# Side-chain replacements in a nanobody against a MerR family regulator

The surface covered by the nanobody was a largely helical, leucine-rich patch, interrupted by a short loop and bordered by arginines. It belonged to a MerR family transcriptional regulator from Actinomycetes, of which the sequence used may be a single domain.

Target sequence: MTTVYALAVPARLSLDRFARQANLHPVMVRRYVALGLLDCSRDAAGELWFSPAAVRRVARVQRLHTDLSLNYTAIGLVMDLLDRVDELESALRRSQARGHEPADPEVPGSAA

Starting nanobody: QVQLVESGGGVVQTGDSLMLSCTVSGHDSRTPFTGWFRQTPRKQREFVAAILSYKGQTIYGNSVKGRFTVSRDNAKNMVYLRMNSLKPEDTAVYFCAVLGLSDDPSDPGGLDVYWGQGTQVTVSS

Co-folded model of the target and the binder:
């Protein structure tokens, strides 16, 4: 037994703790899940669990709704776009971290 | 710095059409979201219409759907709002806005919103 453990970060939050951290009533948390704006998992007992990272996602939905007066259907479309932007930026950082290797012209899908 | 300039406002009659324009300058004009909003003295700012950069999807507020059309000319960095079948309740100051991402961790949701000065539309009975 040789392991030194770092202080663990909570891997998931209960509904009540997530609602407090996101500053959103638990009824609205359930509504965001039902609208497809927020993901959660469900254990064998039926309890809902949330990623701590999703607190920022709730803040984004609230800003779009309150500050821009978007309805939830429009918010869904905007959130999908922003998710795609985040994915592309992450992929770019990974590509740059590999030291600018030339593209392999024989890779399928990268051919023009 | 991002600058947004609206034009095309004016006084029209019920049933008329009008087209507003928004010139976006001072930053990457390929922003993910450009939208139109309107404000009257007694109400909160209301969403009117938007066009998304991906696939040119359009979004409309319920009160204008079927009457207003948003479009974009990327070569000119222009976004348009064509307003048909205007009603007195469409009277407002119309603003265009651009949504940007923010790196400041204190910004709610990681978002910045850039607003124009607005253009007045008045619809007479």
């Amino acid at each position: 037994m040789t392991t030194v453990y770092a202080l663990a970060v909570p891997a998931r939050l209960s509904l009540d703790r997530f609602a407090r951290q996101a500053n959103l009533h638990p009824v609205m948390v359930r509504r965001y899940v039902a609208l497809g704006l927020l993901d959660c998992s469900r254990d064998a007992a039926g309890e809902l669990w949330f990623s701590p990272a999703a607190v920022r996602r709730v803040a984004r939905v609230q800003r779009l709704h309150t500050d821009l007066s978007l309805n939830y259907t429009a918010i869904g479309l905007v959130m999908d776009l922003l998710d795609r932007v985040d994915e592309l930026e992450s992929a770019l950082r990974r590509s740059q971290a590999r030291g600018h290797e030339p593209a392999d012209p024989e890779v399928p899908g990268s051919a023009a | 710095q991002v600058q947004l300039v609206e034009s095309g406002g004016g006084v029209v009659q019920t049933g008329d059409s009008l087209m507003l324009s928004c010139t976006v300058s001072g930053h990457d004009s390929r922003t993910p979201f450009t939208g139109w909003f309107r404000q009257t003295p007694r109400k909160q700012r209301e969403f009117v219409a938007a066009i998304l950069s991906y696939k040119g999807q359009t979004i409309y507020g319920n009160s204008v759907k079927g009457r207003f059309t948003v479009s974009r000319d990327n070569a000119k960095n222009m976004v348009y709002l064509r307003m048909n079948s205007l009603k007195p309740e469409d009277t407002a100051v119309y603003f265009c806005a651009v949504l940007g991402l923010s790196d400041d961790p204190s910004d709610p949701g990681g978002l910045d919103v850039y607003w124009g000065q607005g253009t007045q539309v008045t619809v007479s009975s």

All structures were computed, and each change in binding was a model's judgement of the interface rather than a measurement. Residues were numbered sequentially along each chain, without an antibody numbering scheme.

At the start, the binder's first two binding loops, CDR1 and CDR2, lay against target A74, L77, V78, L81 and R84. Its framework met target L68, S69 and L70, while the third loop, CDR3, reached target R60, R63, L64, L68 and L82. Each round applied replacements to the working design, the best sequence up to that point.

## 1. L52->M, Y54->R and G109->L

With L52->M, Y54->R and G109->L, predicted binding was much weaker. Binder L52 had rested on target L77 and L81, Y54 had lain against target R84, and G109 had made a backbone hydrogen bond to target R60. The variant could not be placed reliably, so charge repulsion at 54 and crowding at 109 remained conjectures.

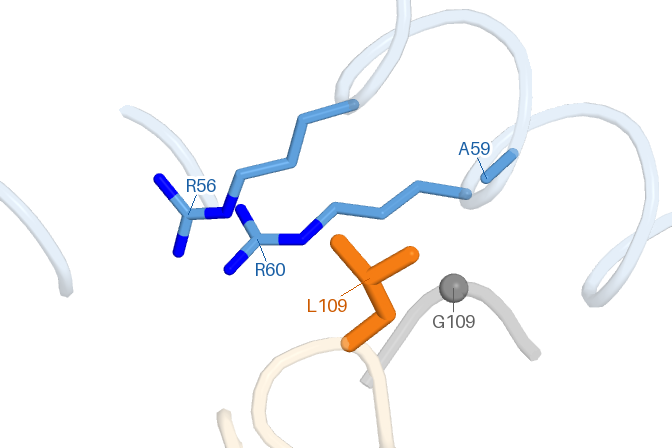
G109->L beside target R56, A59 and R60, with the old side chain gray, the new one orange and target residues blue. These views use one predicted model apiece and draw its polar contacts as dashes; the text follows the consensus of the predictions, so the two can differ.

## 2. L52->H, S53->I and L101->N

The combination of L52->H, S53->I and L101->N was predicted to be severely damaging. The two binder leucines had covered target L77, L81 and L82, while S53 only grazed target L81. No dependable pose emerged, but polar side chains were plausibly poor partners for this oily surface.

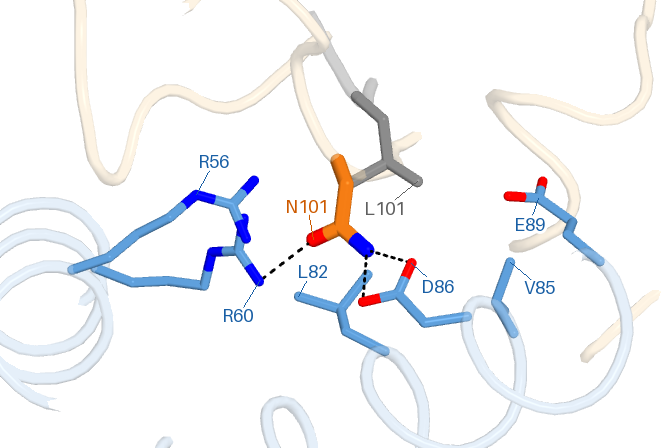
L101->N with target L82, V85, D86 and E89.

## 3. G100->R and G109->A

Together, G100->R and G109->A were expected to help, and both entered the working design. In CDR3, A109 kept the backbone hydrogen bond to target R60 and added packing against target A59, R60 and R63. Binder D107 gained a salt bridge to target R63, although P108 lost its hold on that arginine and L111 left target L64. Position 100 had no lasting contact before or after, making the added methyl group the likelier, though unproven, cause.

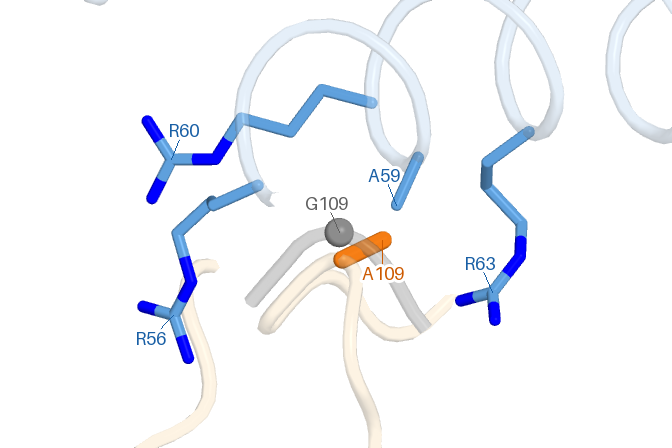
G109->A with target R56, A59, R60 and R63.

## 4. S53->Y, A97->Q and A109->Y

Introducing S53->Y, A97->Q and A109->Y was expected to hurt greatly. Binder S53 and A97 had just brushed target L81 and L68, respectively, and A109 had nestled against target A59, R60 and R63. Enlarging three small residues may have left too little room, but there was no trustworthy complex to inspect.

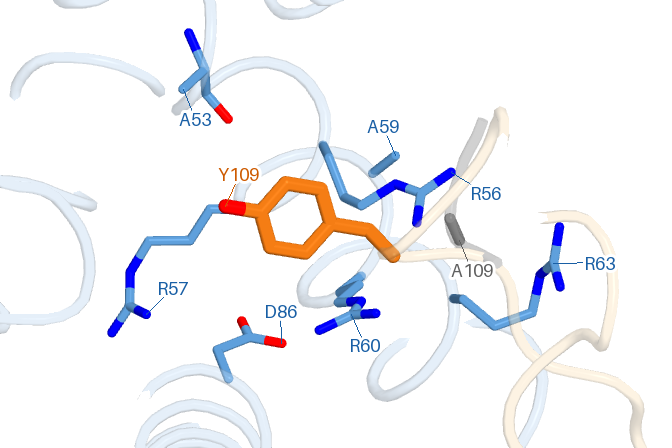
A109->Y, overlaid on the earlier pose, with target R56, A59, R60 and R63.

## 5. F33->L and L99->F

After F33->L and L99->F, predicted binding was far weaker. In CDR1, F33 had touched target L68, L70 and V78, of which leucine retained only V78. In CDR3, F99 met target L64 and L68 as leucine had. The binder also shifted, suggesting that a ring at 99 could not stand in for one at 33.

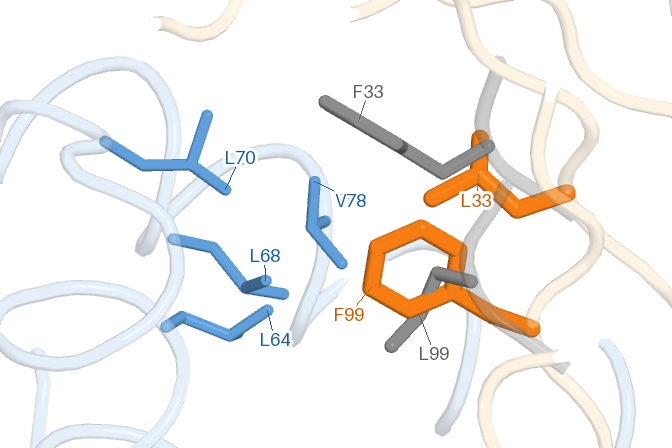
L99->F and F33->L with target L64, L68, L70 and V78.

## 6. S29->F, P32->I and Q57->R

The replacements S29->F, P32->I and Q57->R were predicted to be advantageous and were carried forward. Binder positions 29 and 57, previously without stable contacts, now leaned on target E89 and L77, respectively. I32 reached target L82 as well as the L81 that proline had touched. Elsewhere, binder F47 gained a backbone hydrogen bond to target S69, N62 a hydrogen bond to target N71, and L101 contact with target L82. Broader coverage of the helix probably contributed, though no single replacement could be credited.

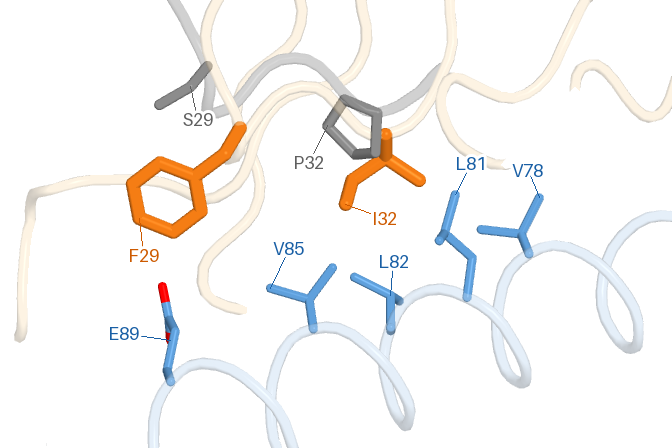
P32->I and S29->F with target L81, L82, V85 and E89.

## 7. R57->F and L111->Y

Pairing R57->F with L111->Y was predicted to be highly damaging. Binder F57 lost the arginine's contact with target L77. L111 had sat against target R60, L64 and L82, whereas tyrosine lay on target R63, L64 and L68 and hydrogen-bonded to D67 and the R63 backbone. Binder F47 lost its bond to target S69, and W115 left target L68. The new polar contacts apparently did not repay the disturbed packing.

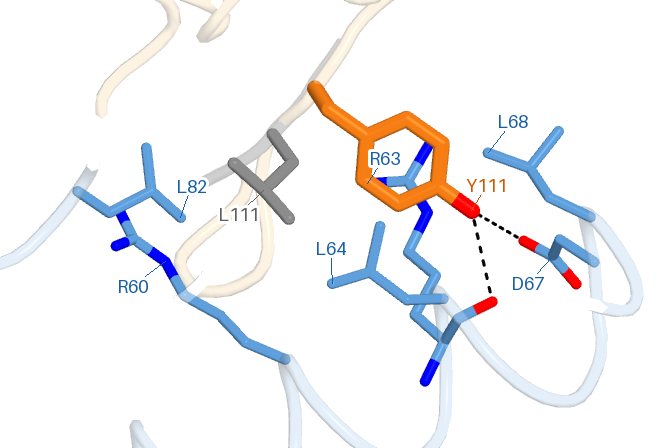
L111->Y with target R60, R63, L64, D67, L68 and L82.

## 8. T58->Q and D112->E

T58->Q and D112->E left predicted binding essentially unchanged and were not adopted. Neither binder position engaged the target consistently before or after, which fitted the neutral result.

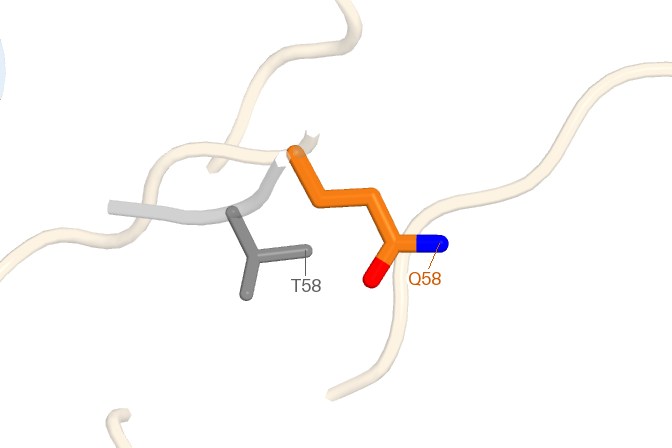
T58->Q, with no target residue near enough to draw.

## 9. F29->H, I32->P and Y54->Q

Predicted binding with F29->H, I32->P and Y54->Q was much weaker. Binder H29 stayed against target E89 and added a hydrogen bond to it, and Q54 still touched target L81. The restored proline, however, gave up target L82, and the framework's hydrogen bonds to target S69 and N71 disappeared. Reduced nonpolar coverage was a reasonable explanation.

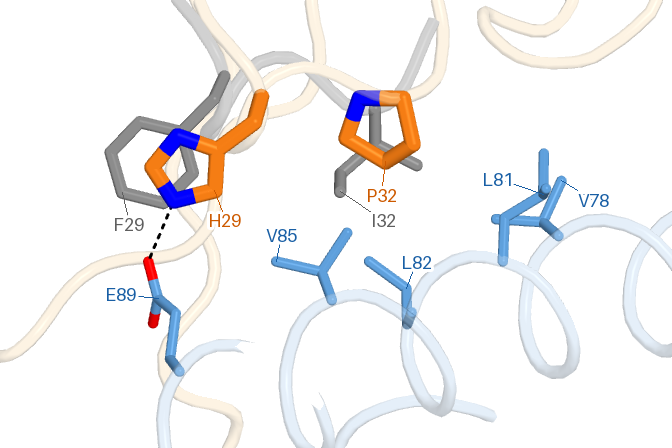
I32->P and F29->H with target L81, L82, V85 and E89.

## 10. I59->V and A109->Y

I59->V with A109->Y was expected to hurt substantially. Binder V59 retained target A74 and L77 and added T73. Y109 kept its hold on target R60 and hydrogen-bonded to target R56, but no longer packed against target A59 or R63. Backbone hydrogen bonds from binder P108 to target R56 and F47 to target S69 were lost, perhaps because the ring needed more space than alanine.

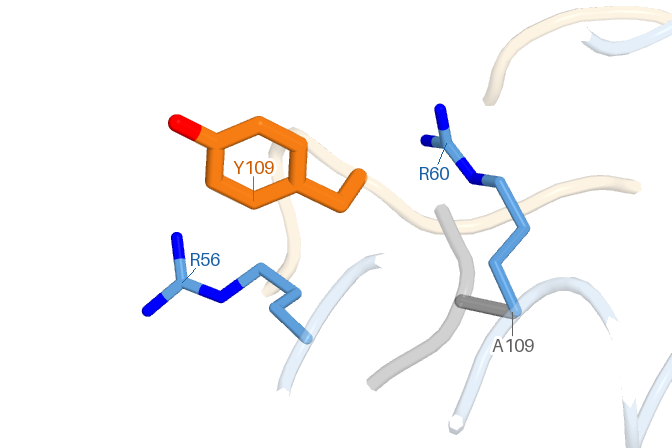
A109->Y with target R56 and R60, the old binder overlaid on the new pose.

## 11. P105->L and A109->Y

When P105->L accompanied A109->Y, predicted binding was weaker. Binder position 105 had no persistent contact in either form. Y109 held only target R60, and the salt bridge from binder D107 to target R63 vanished. This again implicated tyrosine, although removing a proline could also have altered the loop.

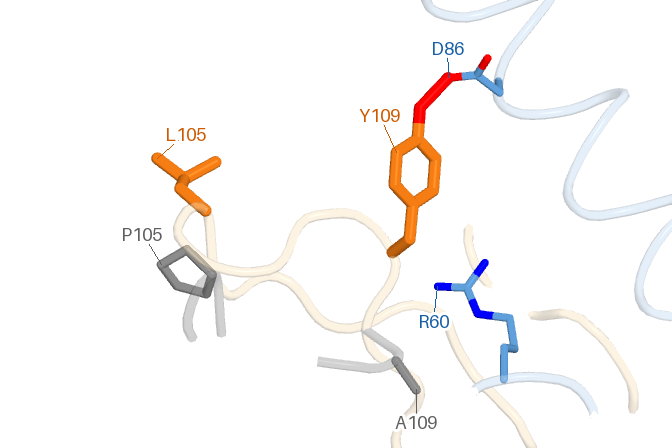
A109->Y and P105->L with target R60 and D86, the old binder overlaid on the new pose.

## 12. Y54->L and P108->L

The pair Y54->L and P108->L was predicted to be tolerated, leaving the working design as it was. Binder L54 kept target L81 and added R84, suggesting that an aromatic ring was unnecessary there. L108 traded a backbone hydrogen bond to target R56 for packing against target R56 and A59.

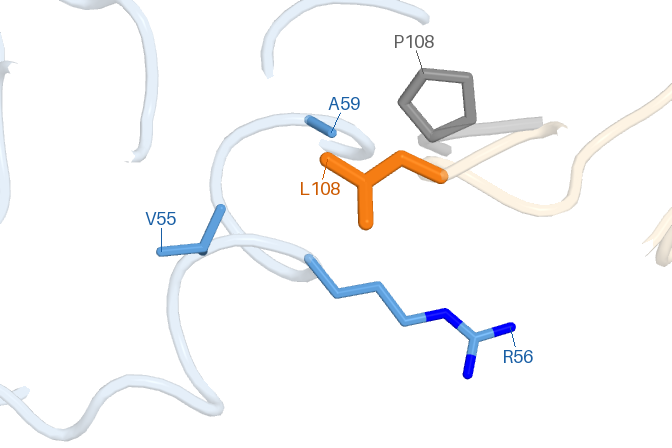
P108->L with target V55, R56 and A59.

## 13. F29->W, R30->G and I59->R

Combined, F29->W, R30->G and I59->R were predicted to be very damaging. CDR1 lost both links to target E89: the packing of F29 and the salt bridge of R30. Binder R59 kept target L77 but lost A74, bringing a charge to a nonpolar patch. Framework bonds to target S69 and N71 also went, and the three replacements could not be separated as causes.

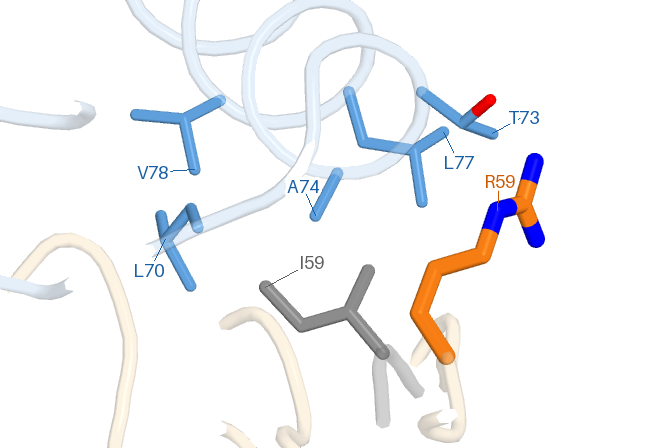
I59->R with target L70, T73, A74, L77 and V78.

## 14. R57->I and I59->M

With R57->I and I59->M, predicted binding was about the same, and neither was kept. Binder I57 only skimmed target L77, while the flexible, nonpolar M59 covered target A74, L77 and additionally V78. The backbone hydrogen bond to target S69 passed from binder F47 to R45, and binder F29 and L101 left target E89 and V85, respectively. Gains and losses seemed to balance.

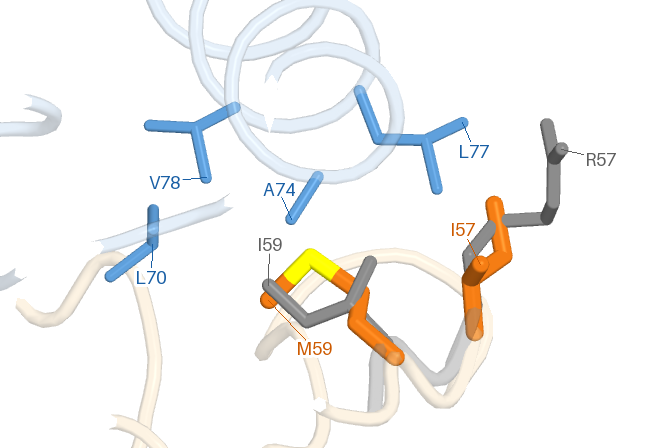
I59->M and R57->I with target L70, A74, L77 and V78.

## 15. L52->T and Y54->Q

The CDR2 replacements L52->T and Y54->Q were expected to hurt. The binder shifted, with position 52 moving from target L77 to L81, and position 54 leaving target L81 for a faint contact with target V107. Smaller, more polar side chains probably anchored this loop less well on the target's leucines.

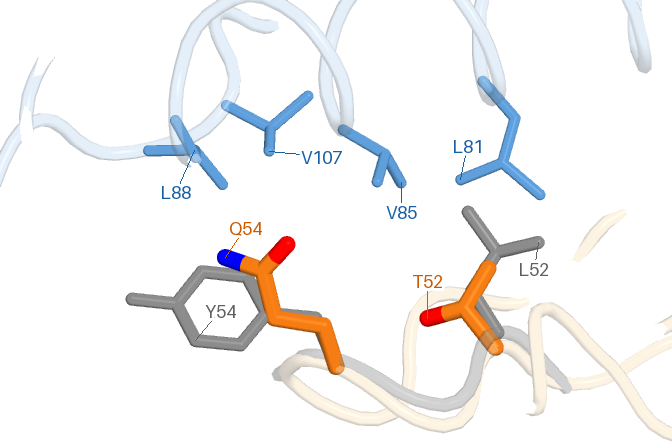
Y54->Q and L52->T with target L81, V85, L88 and V107, the old binder overlaid on the new pose.

## 16. I32->H, Y54->V and P108->D

For I32->H, Y54->V and P108->D, predicted binding was far weaker. Binder I32 had covered target L81 and L82, but histidine merely grazed target V85. In the displaced complex, V54 met target L88 instead of L81, and binder L52 left target L77. D108 preserved the backbone hydrogen bond to target R56, so the contacts pointed toward lost hydrophobic packing by CDR1 and CDR2.

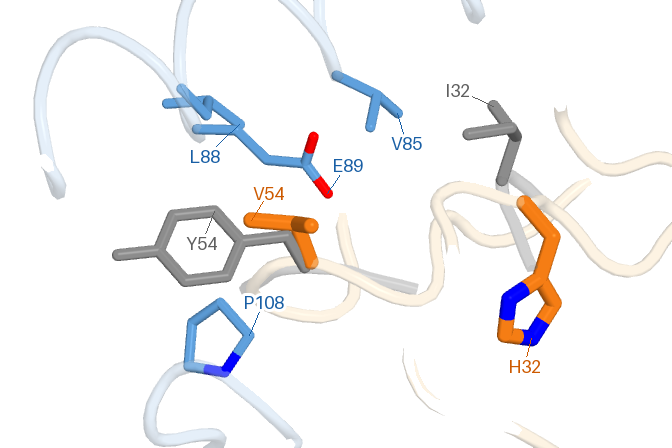
I32->H and Y54->V with target V85, L88 and E89, the old binder overlaid on the new pose.

## 17. L99->R and D107->T

In CDR3, L99->R and D107->T were expected to hurt severely. Binder L99 had lightly touched target L64, L68 and V78, and D107 had formed the salt bridge with target R63. No reliable arrangement was found for the variant. Burying a charge among nonpolar residues and removing an ion pair were both plausible causes.

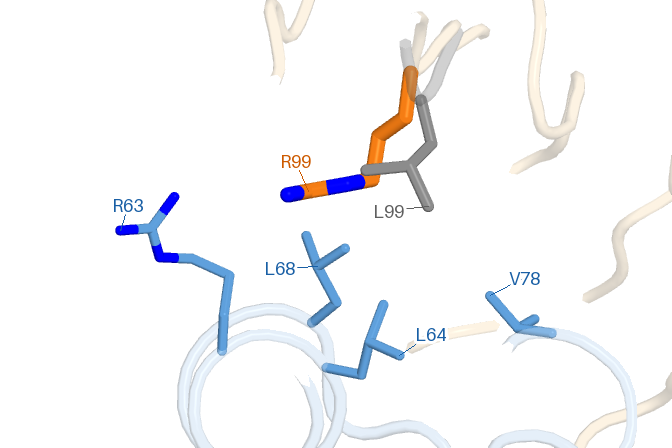
L99->R, overlaid on the earlier pose, with target R63, L64, L68 and V78.

## The resulting design and the target's preferences

The best design overall was that of round 6, carrying S29->F, P32->I and Q57->R together with G100->R and G109->A from round 3. Its predicted binding was much stronger than that of the starting nanobody, and its interface was modelled with confidence.

Final sequence: QVQLVESGGGVVQTGDSLMLSCTVSGHDFRTIFTGWFRQTPRKQREFVAAILSYKGRTIYGNSVKGRFTVSRDNAKNMVYLRMNSLKPEDTAVYFCAVLRLSDDPSDPAGLDVYWGQGTQVTVSS

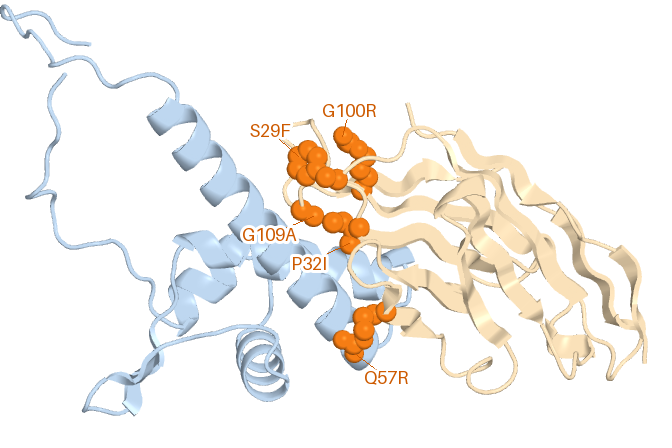
The whole final complex, with the target pale blue, the binder pale orange and side chains differing from the start as orange spheres.

Because replacements always came in groups, preferences at single positions remained inferences. The predictions favored hydrophobic coverage of the target helix from A74 to V85, supplied by binder I32, F33, L52, Y54, I59 and L101. Leucine at 54 and methionine at 59 appeared acceptable. Binder F37, F47, V113 and W115 extended this nonpolar face over target L68 and L70, beside hydrogen bonds to target S69 and N71.

Near target R60 and R63, the favored binder had a small alanine at 109, leucine at 111 and an acidic residue at 107. At target E89, it offered a basic R30 alongside F29. Binder positions 57, 58, 108 and 112 allowed some variation.

The predictions argued against bulky residues at binder positions 53 and 109, tyrosine at 111, and exchanging the phenylalanine at 33 with the leucine at 99. Most consistently, they disfavored designs that put strongly polar or charged side chains at 32, 52, 54, 59, 99 or 101, where the target presented mainly leucine and valine.